# Shaping a minibinder against the YcgL domain protein PMI1171

The target is PMI1171, a YcgL domain-containing protein from Proteus mirabilis. The site spans strands, loops and a helical stretch, mixing hydrophobic patches with polar groups and arginines.

Target sequence: MKMICAIYRSTKRDQTYLYIEKKDDFSRIPEELLQSFGEPQFAMLLDLAQRQRLANADIEKVKQALTDQGFYLQVPPPVESMLNAYLDELKNSEKTE

Starting 89-residue minibinder: MKKLIKKFKKILKQIRRWIVFDKEEIAETKKEIKELKKKISPEDKELKEKLENLKNEYNFWKEEHKGNLQSEKNAKILIKLLKEELKKQ

Predicted complex (target, then binder):
């Protein structure tokens, strides 16, 4: 039994991917999400039935999301964003002194 | 602040597991590409499509690996900075 999904890379956000049920069918994706995701860049087709694990995503959560809503949004851990925010705070503090 | 440090330590452990997984997938897809190239003929459209998808997969894992290596570096820095901030309290 196969469960093929199509994976797209975000052009706006690093390490951000959108998994959908059928290649080129974005009809089940909320418009606001697509706008924030940017123009999707096709990455690959993946058979989820043949895998026990994914790297940066929990495969069971991906399968459930595809079944429930027709897509799964993979976002990176918030490490870089929080680090950059902290570093920006330090720069602004030094400027105002 | 201790709770936030614990959170990012767990994230760092997860990133390190992803790094290992990415390396394994890179090696496996590279091997699969090499083997498929030995069998492919110009007339076999199905095998050509399979080869192209394997190349896309190989690139996907390489990009994930590069991102995870950078995330690991940033997580180490962030944890250090949070520990220093905790000492100020």

All structures and outcomes here are computed predictions, with no measured affinity behind them. Substitutions are always in the binder, and each mutant is built from and compared with the current lead.

## 1. W18K

In helix 1, binder W18 rests against target A55, N56 and P77 and hydrogen-bonds to the A55 backbone. What happens with W18K?

The ranking hardly moves, and the starting design stays. Lysine trades those contacts for a salt bridge to target D58, while helix 2 loses its hydrogen bonds to target N56. The new charge pair may offset the losses.

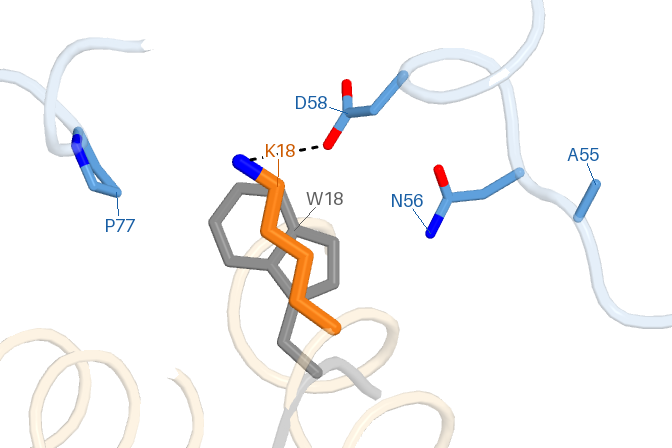
W18K near target A55, N56, D58 and P77, with the old side chain gray, the new one orange and target residues blue. Only one of the repeated predictions is pictured each time, with dashes for its possible hydrogen bonds; the text goes by what most predictions agree on, which may be fewer bonds.

## 2. F21N/E57I

Binder F21 lies against target loop residues R53, L54 and A55, while E57, in helix 2, touches target M44. How does F21N/E57I fare?

It ranks far worse and yields no reliable model of the complex. Losing aromatic packing is a plausible cause, but the substitutions cannot be judged separately.

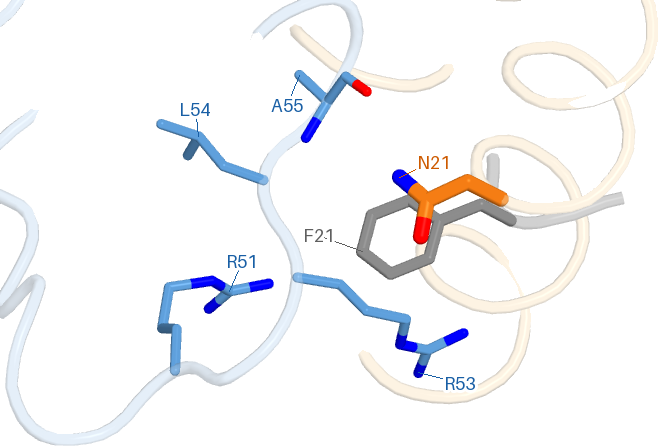
F21N beside target R51, R53, L54 and A55.

## 3. N74Y

Binder N74, in helix 2, touches L83 on the target's helix. What does N74Y do?

This mutant ranks better and becomes the current lead. Tyrosine lies against target V79 and E80, and its broad ring probably covers the helix more fully. Elsewhere, the backbone of binder G67 gains a hydrogen bond to target Q15.

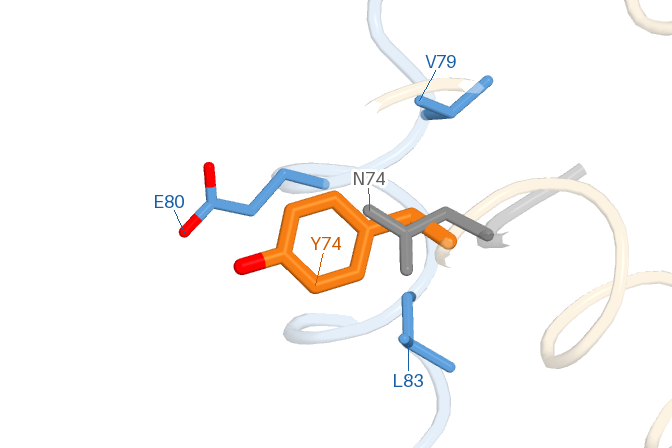
N74Y with target V79, E80 and L83.

## 4. E64Q

Binder E64, in helix 2, touches target N56 and hydrogen-bonds to target Q74. Does removing its charge with E64Q matter?

It does: the mutant ranks better and is carried forward. Glutamine hydrogen-bonds to target Y17, N56 and Q74, and binder W61 now meets target A55. An amide both donates and accepts hydrogen bonds, which may suit this polar cluster better than a carboxylate that only accepts.

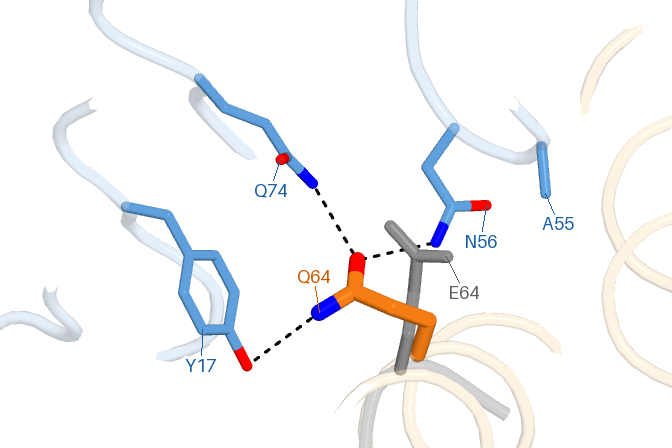
E64Q among target Y17, A55, N56 and Q74.

## 5. E24D/E25R

In helix 1, binder E24 and E25 form salt bridges with target R53 and R51, respectively. What follows from E24D/E25R?

The design ranks far worse, and its placement on the target is uncertain. Arginine at position 25 probably repels target R51, though the shorter acid at 24 may also contribute.

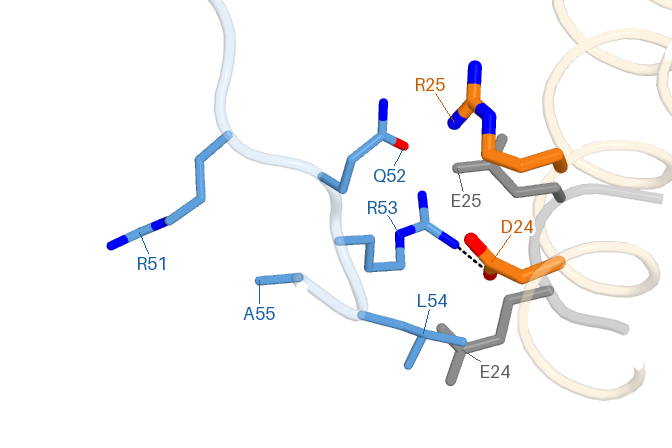
E24D/E25R beside the target stretch from R51 to A55.

## 6. W18L/E63D

Binder W18 contacts target A55, N56 and P77. In helix 2, E63 forms a salt bridge with target R9 and a hydrogen bond with target Y17. Where does W18L/E63D land?

It ranks worse than the current lead. Leucine keeps touching target A55 and N56 but loses P77 and the backbone bond. Aspartate retains its partners, yet neighbouring binder Q64 loses its bond to target Y17. Either substitution could be responsible.

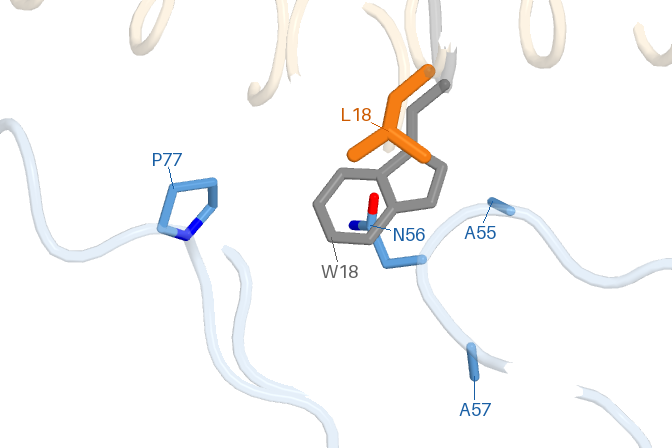
W18L with target A55, N56, A57 and P77.

## 7. I15Y

Binder I15, in helix 1, sits against target P77. How does the larger side chain of I15Y compare?

The mutant ranks worse. Tyrosine reaches target P78 as well as P77, but hydrogen bonds from binder W18 and N68 to the target's A55–N56 loop disappear. The ring may nudge the binder out of its seat.

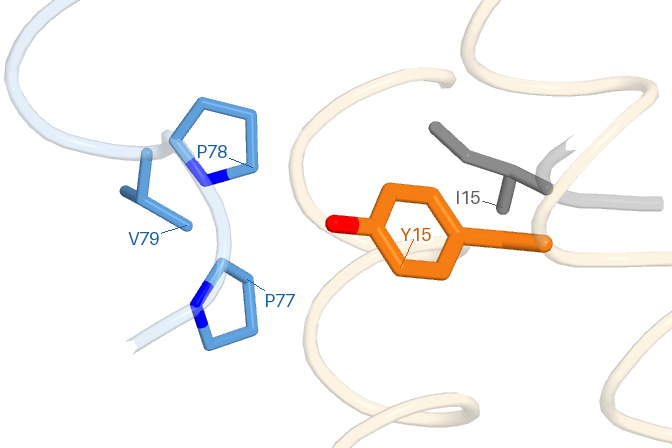
I15Y near target P77, P78 and V79.

## 8. F21D/G67L

Binder F21 leans on target R53 and A55, and the backbone of G67, in helix 2, bonds to target Q15. What comes of F21D/G67L?

A worse ranking results. Aspartate forms a salt bridge with target R53 and still touches A55, leucine meets target Q15 without the hydrogen bond, and binder W18 leaves target A55. A charge pair may be a poor exchange for aromatic packing, though G67L could share the blame.

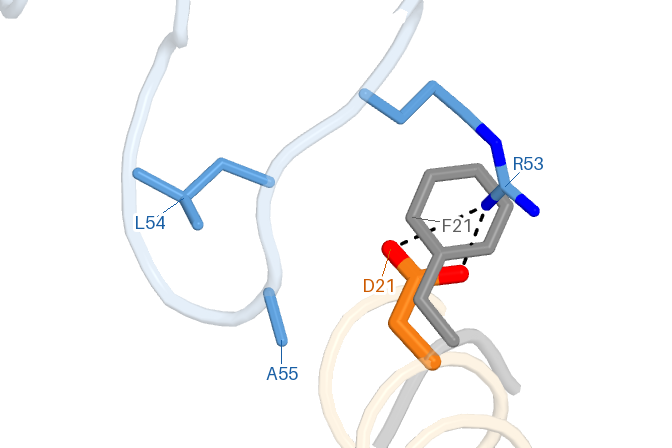
F21D beside target R53, L54 and A55.

## 9. W18T/E57W

Binder W18 spans target A55, N56 and P77, while binder E57 touches target M44 and now pairs with target R51. What is the effect of W18T/E57W?

The mutant ranks far worse, with no dependable bound arrangement. Since position 18 tolerates lysine, suspicion falls more on the bulk and lost charge at 57, although neither substitution is isolated.

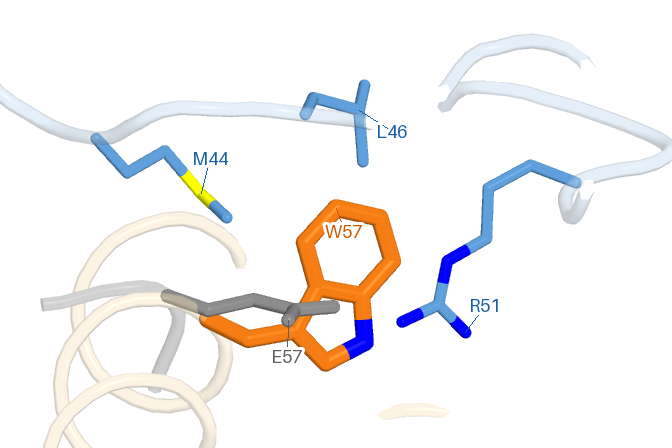
E57W with target M44, L46 and R51.

## 10. E63D

Binder E63 engages target R9 and Y17. What does E63D do on its own?

It ranks worse, so it could account for the result of W18L/E63D. Aspartate keeps the same partners, but binder Q64 loses target Y17 and binder W61 loses target A55. Reaching with a shorter side chain may pull helix 2 out of position.

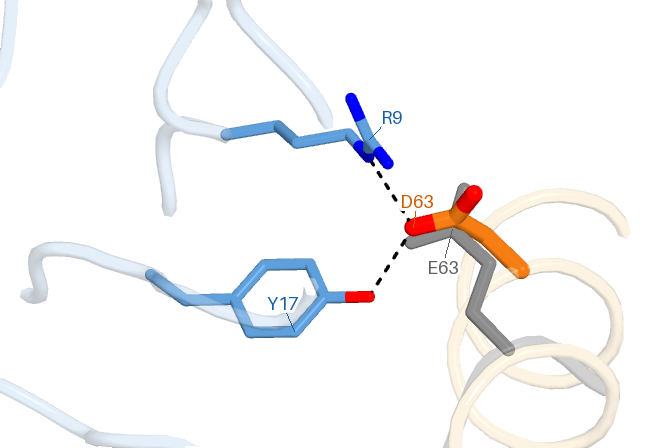
E63D with target R9 and Y17.

## 11. Q64Y

Binder Q64 hydrogen-bonds to target Y17, N56 and Q74. How does the design respond to Q64Y?

It ranks far worse. Tyrosine lies against target Y17 and N56 but bonds to target Y19 and Q74, and binder W18 parts from target A55. The ring may be too bulky here, though the contacts do not fully explain so large a drop.

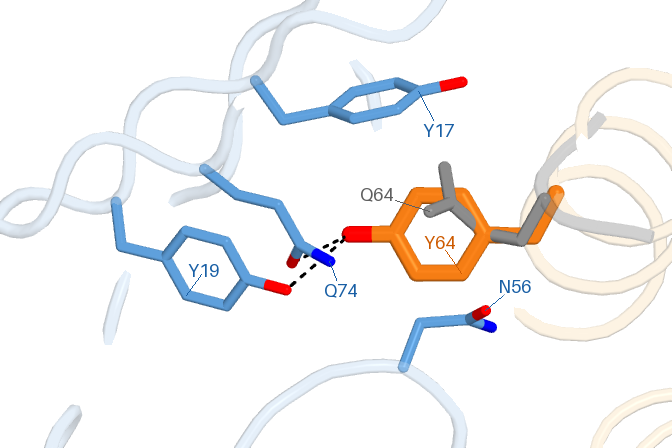
Q64Y among target Y17, Y19, N56 and Q74.

## 12. N68Q/L81Y

In helix 2, binder N68 hydrogen-bonds to target N56, and binder L81 rests on target Y86. What happens when both grow, in N68Q/L81Y?

The pair ranks worse. Glutamine only grazes target Q15 and P77, and tyrosine finds no lasting partner. Losing either original contact could explain the decline.

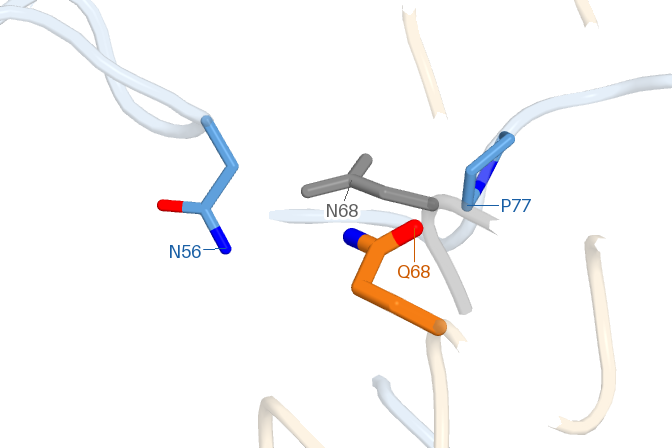
N68Q near target N56 and P77.

## 13. N56D/S71D

Also in helix 2, the binder's own N56 touches target M44, while binder S71 skims target Q15, P77 and V79. How does N56D/S71D turn out?

Far worse is where it ranks, and the complex cannot be modelled with confidence. Both new charges would sit near nonpolar side chains, where shedding water is probably costly.

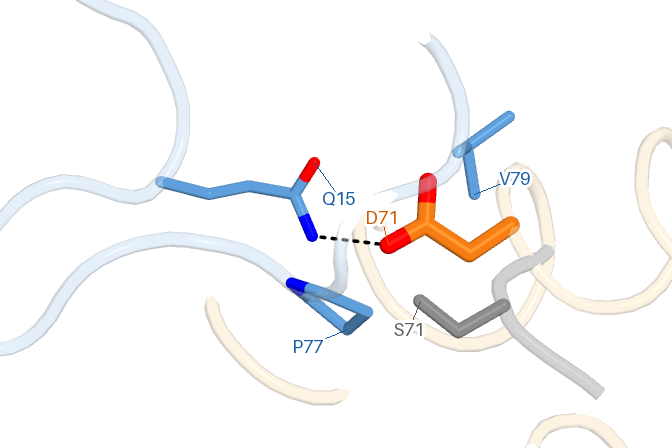
S71D with target Q15, P77 and V79.

## 14. E57V/Q64M

Binder E57 contacts target M44 and R51, and binder Q64 bonds to target Y17, N56 and Q74. What if both become hydrophobic, as in E57V/Q64M?

This mutant ranks far worse and has no trustworthy position on the target. Valine cannot form the salt bridge and methionine cannot reproduce the amide's hydrogen bonds, so either loss may matter.

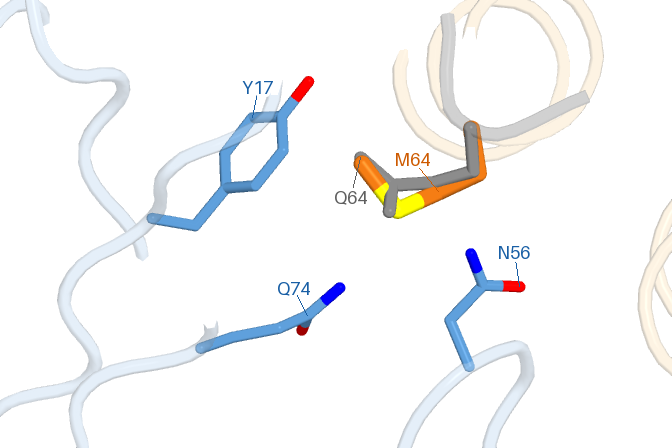
Q64M among target Y17, N56 and Q74.

## 15. F8Y/D22N

In helix 1, binder F8 covers target V79 and M82, and binder D22 hydrogen-bonds to target N56. What does F8Y/D22N bring?

It ranks better and takes over as the current lead. Tyrosine keeps the same packing, asparagine merely brushes target A55, and binder W18 loses its bond to the A55 backbone. These contacts do not explain the gain, and neither substitution can be credited alone.

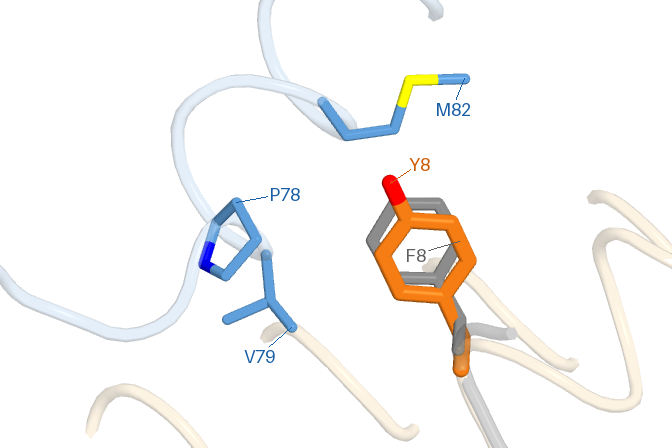
F8Y beside target P78, V79 and M82.

## 16. N68L

Binder N68 still hydrogen-bonds to target N56. What difference does N68L make?

The ranking is essentially level, so the current lead stays. Leucine has only faint contact with target A55, but binder W61 and Q64 engage target N56, and binder S71 settles against target P77, perhaps compensating. This tolerance hints that L81Y may be the costly half of N68Q/L81Y.

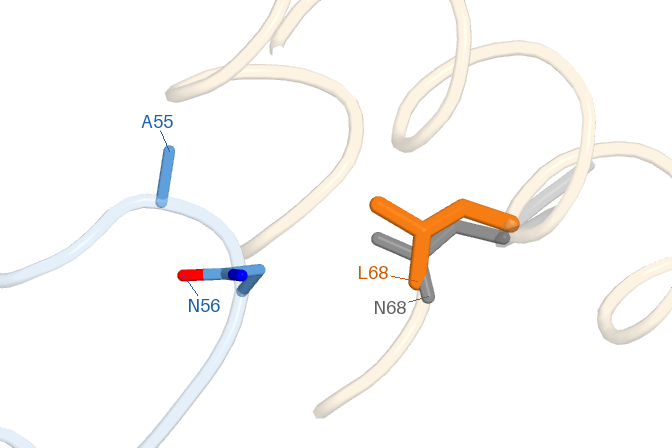
N68L near target A55 and N56.

## What the target wants from a binder

The best design carries F8Y/D22N/E64Q/N74Y. It ranks far better than the start, and its interface is predicted with confidence.

Final sequence: MKKLIKKYKKILKQIRRWIVFNKEEIAETKKEIKELKKKISPEDKELKEKLENLKNEYNFWKEQHKGNLQSEKYAKILIKLLKEELKKQ

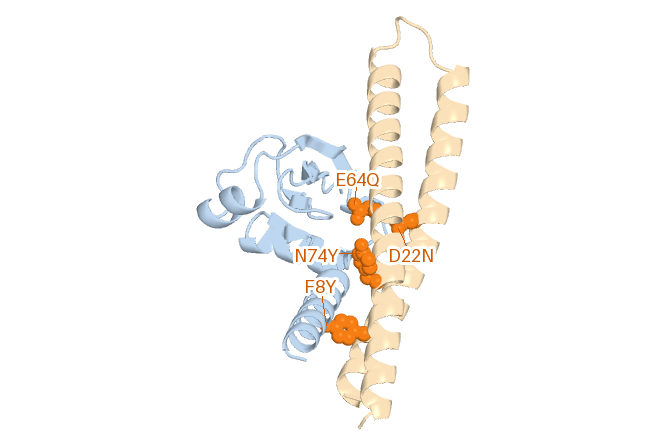
The final complex, with the target pale blue, the binder pale orange and side chains that differ from the start as orange spheres.

The predictions favor glutamine at binder position 64, facing target Y17 and Q74, and tyrosine at 74, against target V79, E80 and L83. Y8 and N22 are favored as a pair.

They also favor keeping glutamates opposite the target's arginines: binder E63 at R9, where length matters, and, on evidence from paired substitutions only, E24 at R53 and E25 and E57 at R51. Binder I15 and probably F21 suit the target's loops. Binder F60, W61 and L78 supply further modelled packing but are never varied, while positions 18 and 68 tolerate some change.

The predictions argue against tyrosine at binder position 15 or 64 and aspartate at 63. Less directly, they discourage positive charge at 25, small polar residues at 21, hydrophobic residues at 57, and acids facing the target's nonpolar patches.